# Substitutions in a minibinder against a PilZ domain-containing protein

The target was a PilZ domain-containing protein from Bdellovibrionales, possibly a single domain of it.

Target sequence: MQISENVPPPKRYQTKEHAQIEVYGRMGKIYCRLTNLSTTGAFLEIINSKYMPKQGDLIHVSVILRQLNKTHTLDAEIIWCKGLGLGISFVRKEQLFEKLTARTSAPAQ

Starting minibinder: MSIIEELKELKKEFIKEFKKAGLKRKKEILIKWYYEINKYIDKVPNEKKEEARDYLIEFILYYEDLKDEIQ

Co-folded model of the target and the binder:
Amino acid sequence: MQISENVPPPKRYQTKEHAQIEVYGRMGKIYCRLTNLSTTGAFLEIINSKYMPKQGDLIHVSVILRQLNKTHTLDAEIIWCKGLGLGISFVRKEQLFEKLTARTSAPAQ
Amino acid sequence: MSIIEELKELKKEFIKEFKKAGLKRKKEILIKWYYEINKYIDKVPNEKKEEARDYLIEFILYYEDLKDEIQ
Repeated sequence: MQISENVPPPKRYQTKEHAQIEVYGRMGKIYCRLTNLSTTGAFLEIINSKYMPKQGDLIHVSVILRQLNKTHTLDAEIIWCKGLGLGISFVRKEQLFEKLTARTSAPAQ
Repeated sequence: MSIIEELKELKKEFIKEFKKAGLKRKKEILIKWYYEINKYIDKVPNEKKEEARDYLIEFILYYEDLKDEIQ
């Protein structure tokens, strides 16, 4: 969401919660800590992974809300990587579909 | 009323009004929801034992779900 001239900028909630990501087109979960969250994106810190994701990767994110006994899922794009840190921007399902079809060159159906 | 109860009631009320609203009103509801998110970020401590933490995270993430429905 873009901020209008009368709407304050989004705040970031500093937190420590469990998350997992899966990179579209690759196999294996990457275990992360969610360390801040806003209405547009998040920062994740990799805890355990067999491979490193990279800038531009599309990911399926699962946030584990243990106090609610729930898992919330959404999709994102990795905007930047630095060390074990990942900056991600949330993507809408329509944007995800467009990005996936453009990147994979999957057969048209 | 506790912060947890406040978040639960706000979420319930916003979802109820969002479902029956037309596009213009849906956008107005999301703007109000955005302001509430910013307000509660300042109210909920970032501590592992804080019970409201997960409710606030869910409150933010559900806003993202609804935003996806109109954009």

All structures and binding outcomes described here were predicted by computer, and none was measured.

## The binder face around target Tyr13

The first round introduced Leu56→Trp in the binder's third helix and gave a far poorer predicted binder than the starting design. Leu56 had rested against target Tyr13, whereas the variant could not be placed on the target with confidence. The indole ring may have been too bulky for the space beside the tyrosine. The starting design remained the current lead.

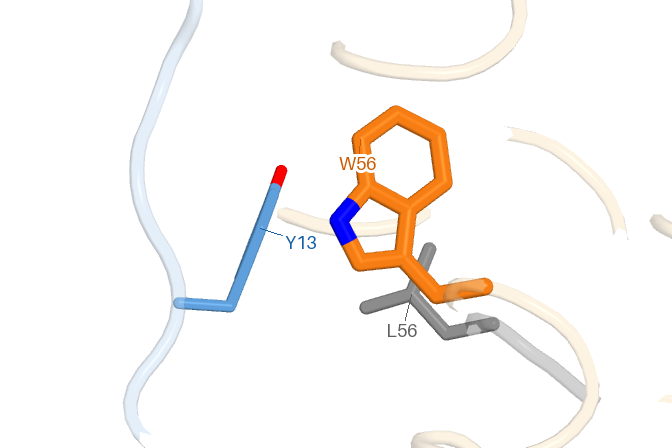
Leu56→Trp beside target Tyr13, with the old side chain in gray, the new one in orange and the target in blue. Each close-up shows one of several predicted models, with close polar atoms joined by dashes; the description keeps to bonds found in a majority of the models.

Round 2 combined Tyr34→Phe with Leu56→Arg, and the pair was computed to be highly unfavorable. Tyr34, in the second helix, had lain against target Val7, Pro8, Pro10 and Thr39 and hydrogen-bonded to the backbone of Pro8 and Pro9. Phenylalanine lacks the hydroxyl for such bonds, while arginine brought charge to a nonpolar contact with target Tyr13. No reliable complex emerged, and either change could have been responsible.

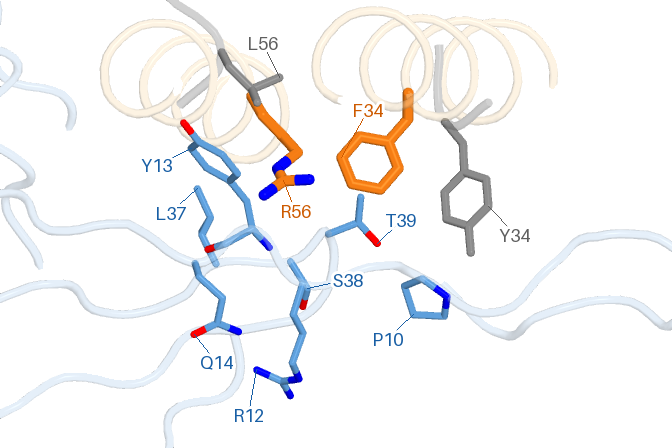
Tyr34→Phe and Leu56→Arg, overlaid on the earlier pose, near target Pro10, Tyr13, Leu37 and Thr39.

With Arg53→Phe and Leu61→Ile, both in the third helix, round 3 was predicted to bind much more weakly. Arg53 had contacted target Tyr13 and formed a salt bridge with Glu17, which phenylalanine cannot do. Leu61 had occupied a largely hydrophobic patch of target Leu37, Val63, His72 and Leu74. The variant's position on the target was uncertain, and this round could not separate the two effects.

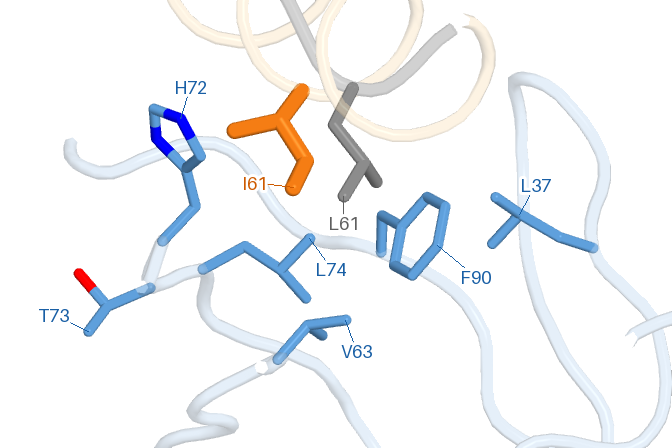
Leu61→Ile among target Leu37, Val63, His72 and Leu74.

## The second helix and its junction with the third

Asn38→Asp, in round 4, was predicted to diminish binding. Binder Asn38 had hydrogen-bonded to the backbone of target Lys11, and aspartate still touched that residue but lost the bond. Backbone bonds to target Pro9, Tyr13 and Gln14 also disappeared, despite new contacts with Gln67 and Thr39. A plausible reading is that the target's loop needed a hydrogen-bond donor here, which an amide supplies and a carboxylate does not.

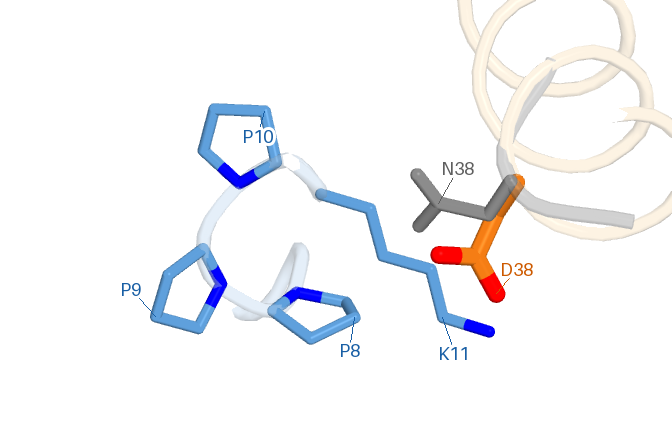
Asn38→Asp alongside target Pro8, Pro9, Pro10 and Lys11.

Round 5 paired Val44→Leu with Glu51→Gln and produced a much poorer predicted binder. Val44, late in the second helix, had leaned on target Tyr13, while Glu51, in the following loop, only grazed target Gln67. With no dependable structure for the variant, suspicion fell tentatively on the enlargement of the more closely engaged residue, Val44.

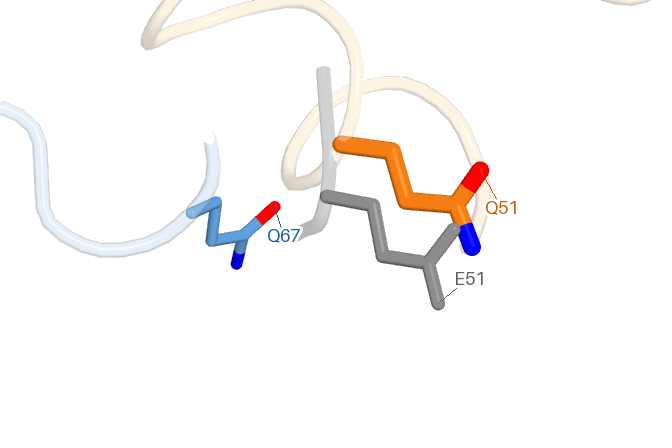
Glu51→Gln near target Gln67.

In round 6, Ile41→Tyr and Asp54→Tyr together were computed to be strongly unfavorable. Ile41 had fitted against target Lys11, Arg12 and Tyr13. Asp54, although close to the like-charged target Glu17, had contacted Leu65, Gln67 and Leu68 and hydrogen-bonded to the backbone of Arg66 and Gln67. The binding arrangement became uncertain, perhaps because one or both rings crowded sites that had held smaller side chains.

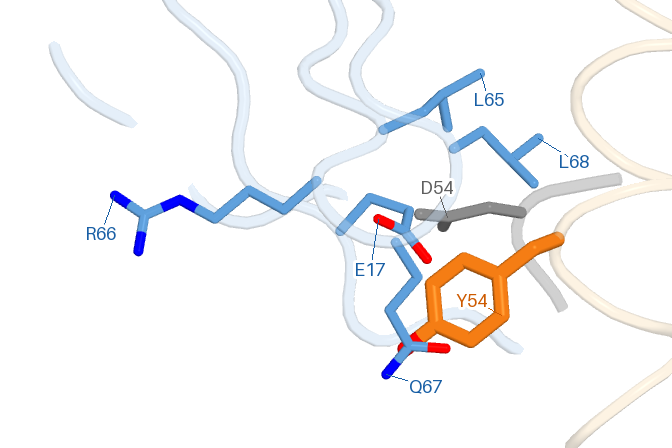
Asp54→Tyr near target Glu17, Leu65, Arg66, Gln67 and Leu68.

Leu56→Lys and Asp65→Pro, tested in round 7, were predicted to diminish binding sharply. No trustworthy complex was obtained. Lysine placed a charge where leucine had met target Tyr13, and proline could not reproduce the side-chain hydrogen bond from Asp65 to target His72. Proline also tends to distort helices, so there were reasons to suspect both substitutions.

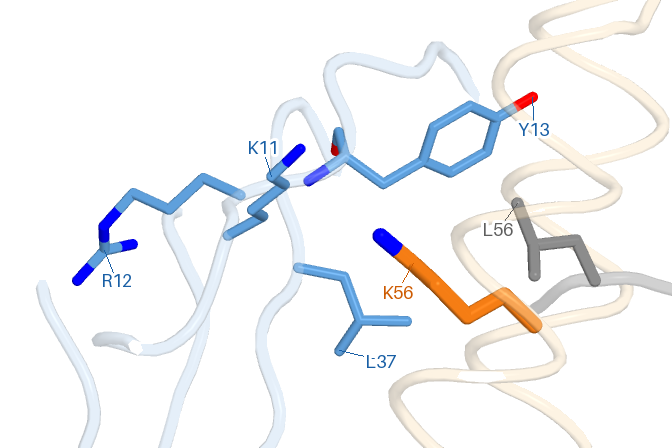
Leu56→Lys, overlaid on the earlier pose, near target Lys11, Arg12, Tyr13 and Leu37.

Round 8 tested Val44→Leu alone, and this variant was predicted to bind far more weakly. As in round 5, it had no well-defined placement, so leucine was sufficient to account for that earlier result. The space against target Tyr13 apparently accommodated valine but not a longer branched side chain.

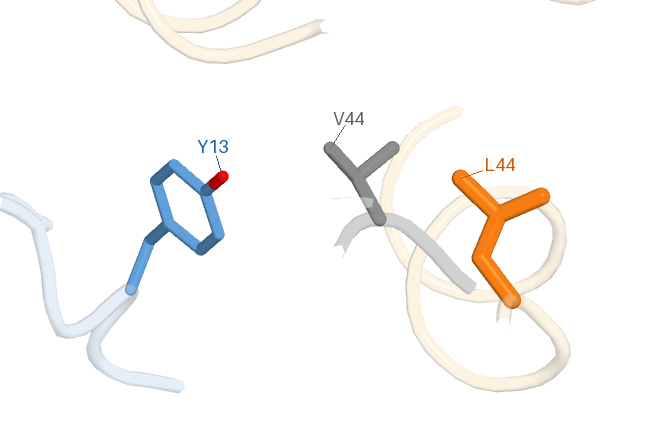
Val44→Leu, overlaid on the earlier pose, beside target Tyr13.

## The third helix along the target's strands

Round 9 brought Leu61→Ile together with Asp65→Glu and left predicted binding essentially unchanged. Ile61 retained target Val63, His72 and Leu74 but lost Leu37, and Glu65 preserved the hydrogen bond to His72. Elsewhere, binder Glu58 gained a bond to target His72, while backbone bonds to target Pro9, Tyr13 and Gln14 were lost. The tolerance of isoleucine here pointed to Phe53 as the likelier cause of the round 3 result. The starting design was still the current lead.

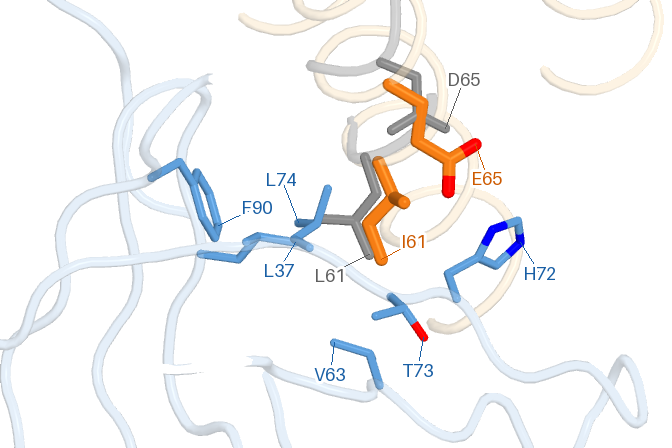
Leu61→Ile and Asp65→Glu facing target Leu37, Val63, His72 and Leu74.

Arg53→Asn, in round 10, was predicted to boost binding. The salt bridge to target Glu17 was lost, but asparagine stayed against target Tyr13 and hydrogen-bonded to Tyr13, Thr15 and the backbone of Lys16. Binder Ile60 also gained contacts with target Tyr13 and Thr39, although Pro45 and Asn46 lost their bonds to the target's loop. A short amide, able both to donate and to accept hydrogen bonds, seemed to suit this polar site better than a long, flexible cation. This variant became the current lead.

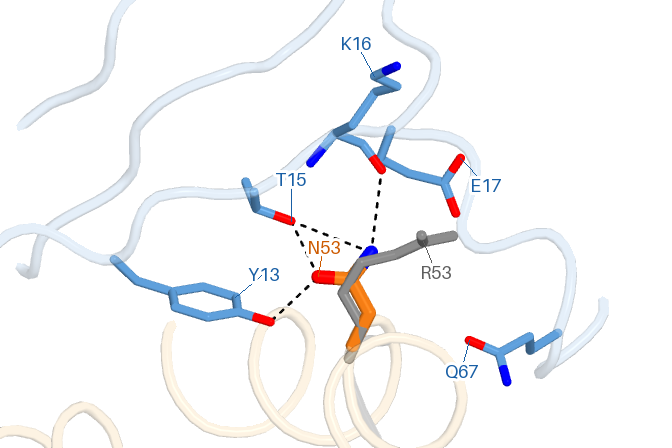
Arg53→Asn among target Tyr13, Thr15, Lys16 and Glu17.

Round 11 added Asp42→Asn and Glu58→Phe to the new lead, a combination computed to be very unfavorable. Asp42 had formed a salt bridge with target Lys11, and Glu58 another with target Lys70 while lying against Leu65 and Leu68. Both substitutions removed a negative charge facing a lysine, which may explain why no convincing complex formed, though their separate costs were unknown.

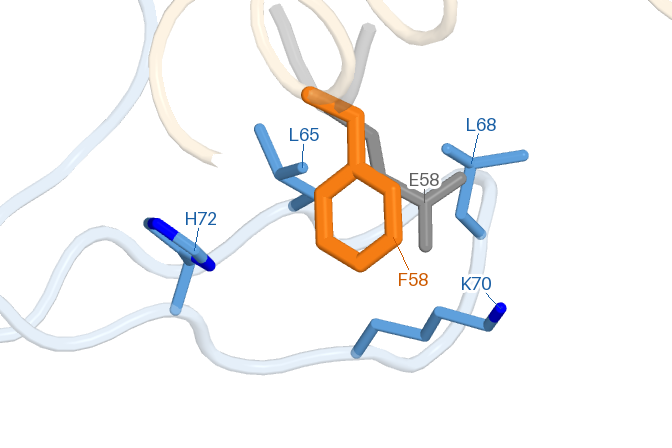
Glu58→Phe near target Leu65, Leu68, Lys70 and His72.

Tyr62→Ile made no appreciable difference to predicted binding in round 12. Both side chains merely brushed target His72, suggesting that this position contributed little. Binder Ile60 lost its contact with target Thr39, and Asp68 its salt bridge with target Lys93, at no evident cost. The substitution was not retained.

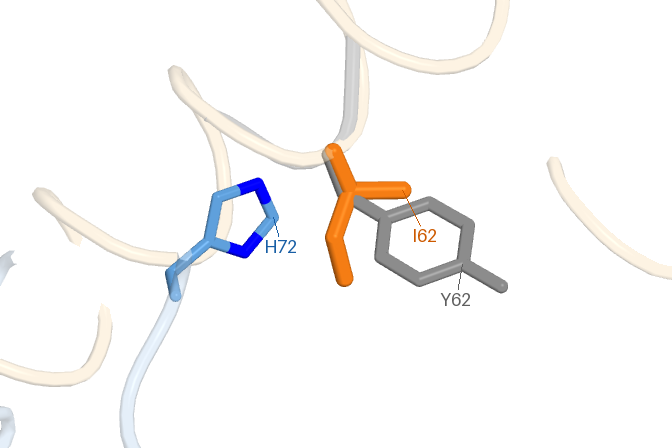
Tyr62→Ile beside target His72.

In round 13, Asp65→Ser was computed to be neutral. Serine kept the hydrogen bond to target His72, and contacts shifted modestly around the target's N-terminus and Thr39. Together with round 9, this suggested that the histidine needed a hydrogen-bonding partner more than a negative charge. The current lead kept Asp65.

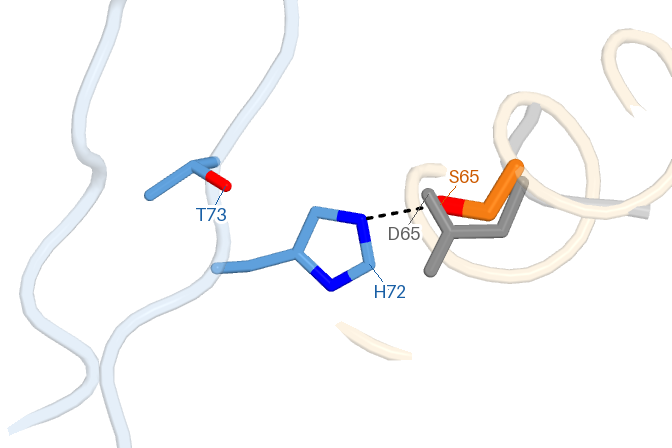
Asp65→Ser beside target His72 and Thr73.

## The ends of the third helix and neighboring positions

Round 14 combined Glu51→Asp with Glu64→Ile, and the variant was predicted to bind more tightly. Asp51 maintained a backbone hydrogen bond to target Gln67, and Ile64 met target Thr39 and Phe90, as the glutamate had. A hydrocarbon side chain plausibly suited the phenyl ring better than a carboxylate, but neither substitution was tested alone. Elsewhere, binder Val44 and Tyr62 gained packing against target Tyr13 and His72, respectively, while backbone bonds to target Pro9, His72 and Lys93 were lost. Both substitutions passed into the current lead.

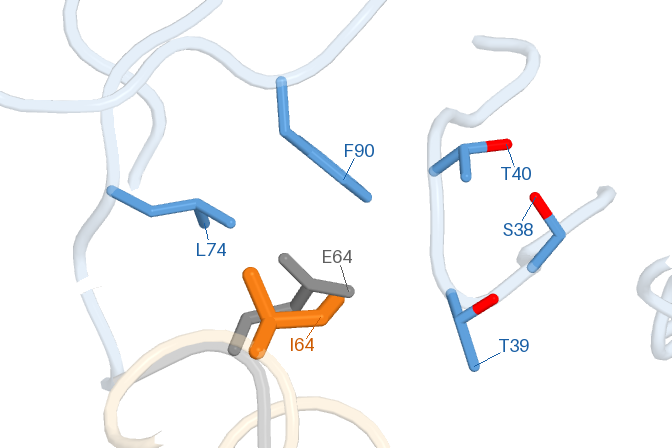
Glu64→Ile near target Ser38, Thr39, Leu74 and Phe90.

Ile60→Leu with Asp65→Asn, in round 15, yielded a far poorer predicted binder. Leu60 kept target Leu37 and Thr39 but no longer reached Tyr13, and Asn65 bonded to the backbone of target Thr73 in place of His72. Although binder Glu58 picked up His72, the start of the helix lost bonds to the backbone of target Lys16 and Arg66, and Asp51 its bond to Gln67. These distant losses suggested a shift of the helix, which could not be assigned to either change.

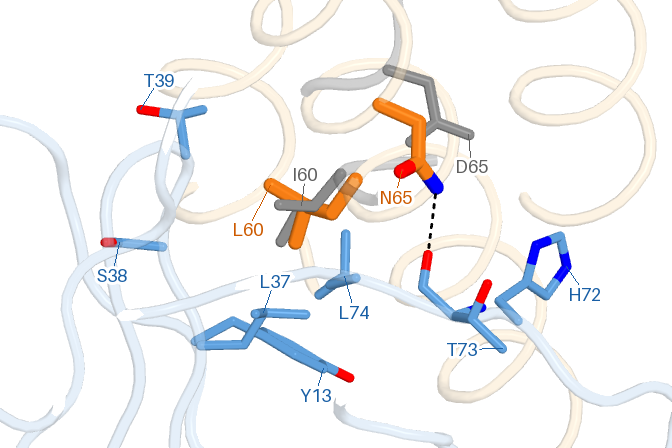
Ile60→Leu and Asp65→Asn near target Tyr13, Leu37, Thr39, His72 and Thr73.

Round 16 introduced Val44→Ala and Asn53→His, which were predicted to diminish binding. Ala44 still touched target Tyr13. His53 also kept its packing and hydrogen bond there, but lost the bonds to target Thr15 and the backbone of Lys16, and binder Ile60 drew away from the tyrosine. The imidazole seemed unable to reproduce asparagine's network, although the smaller alanine may also have contributed.

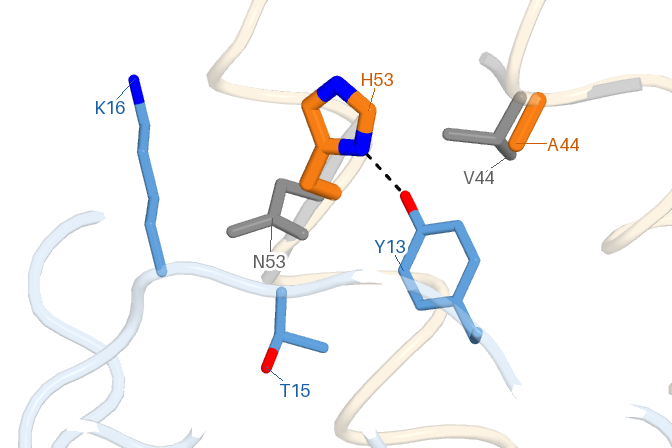
Asn53→His and Val44→Ala around target Tyr13, Thr15 and Lys16.

Predicted binding held steady with Ile41→Val in round 17. Valine kept the contacts with target Lys11 and Tyr13, so the extra carbon of isoleucine appeared dispensable. The current lead was unchanged.

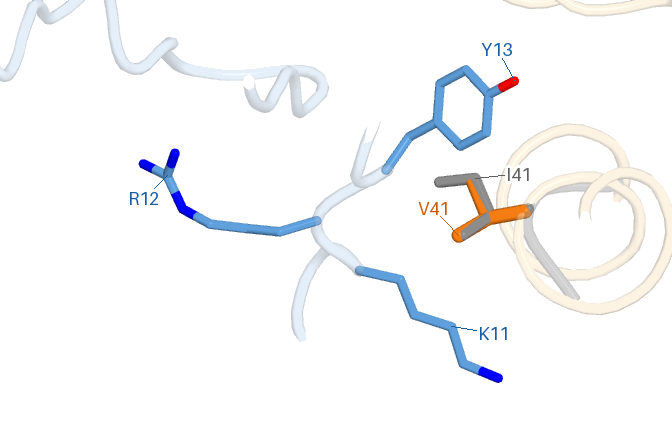
Ile41→Val against target Lys11, Arg12 and Tyr13.

In round 18, Asp51→Tyr and Asp68→Trp were jointly computed to be unfavorable. Trp68 extended the aspartate's contact with target Arg92 to Phe90 and Val91 and added a backbone hydrogen bond to Arg92. Tyr51, however, lost the bond to target Gln67, and binder Val44 separated from target Tyr13. Those losses may have outweighed the added surface, but the effect of tryptophan alone remained unknown.

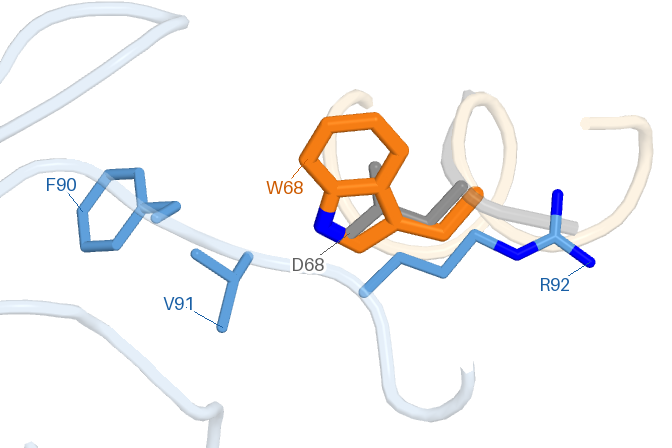
Asp68→Trp beside target Phe90, Val91 and Arg92.

## The interface as a whole

The best design was that of round 14, carrying Glu51→Asp, Arg53→Asn and Glu64→Ile. It was a far better predicted binder than the starting design, and its interface was modelled with confidence.

Final minibinder: MSIIEELKELKKEFIKEFKKAGLKRKKEILIKWYYEINKYIDKVPNEKKEDANDYLIEFILYYIDLKDEIQ

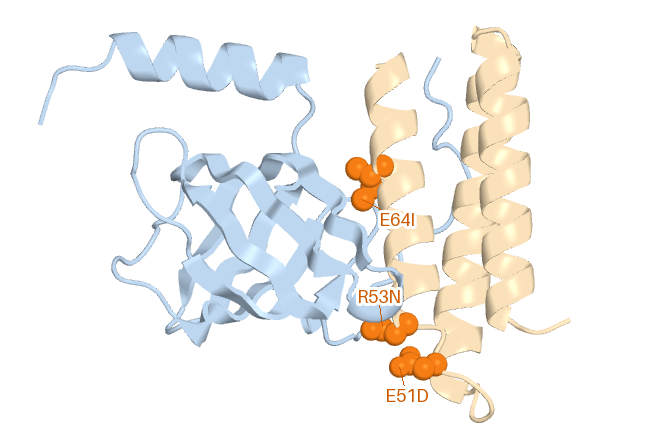
The final complex, with the target in pale blue, the binder in pale orange and side chains differing from the start as orange spheres.

The predictions favored compact aliphatic side chains around target Tyr13: isoleucine or valine at binder position 41, valine at 44, leucine at 56 and isoleucine at 60. Enlarging position 44 or 56 was sufficient to disrupt the modelled complex. Binder Ile57, which was never varied, and leucine or isoleucine at 61 covered the target's hydrophobic strand surface, and the best design placed Ile64 against target Phe90.

Around this core, the predictions favored well-placed polar groups: Asn53 for target Tyr13, Thr15 and Lys16, Asn38 for the backbone of target Lys11, and a partner for target His72 at position 65, where aspartate, glutamate and serine all served. The best design also kept Tyr34 on the target's proline-rich loop, Asp51 and Asp54 by target Gln67, and Asp42 and Glu58 opposite target Lys11 and Lys70, although these were varied only in pairs.

The predictions argued against a carboxylate at binder position 38 and, less certainly because of paired substitutions, against charge at 56, proline within the third helix, removal of the acids facing the target's lysines, and aromatic rings at 41, 51, 53, 54 or 58.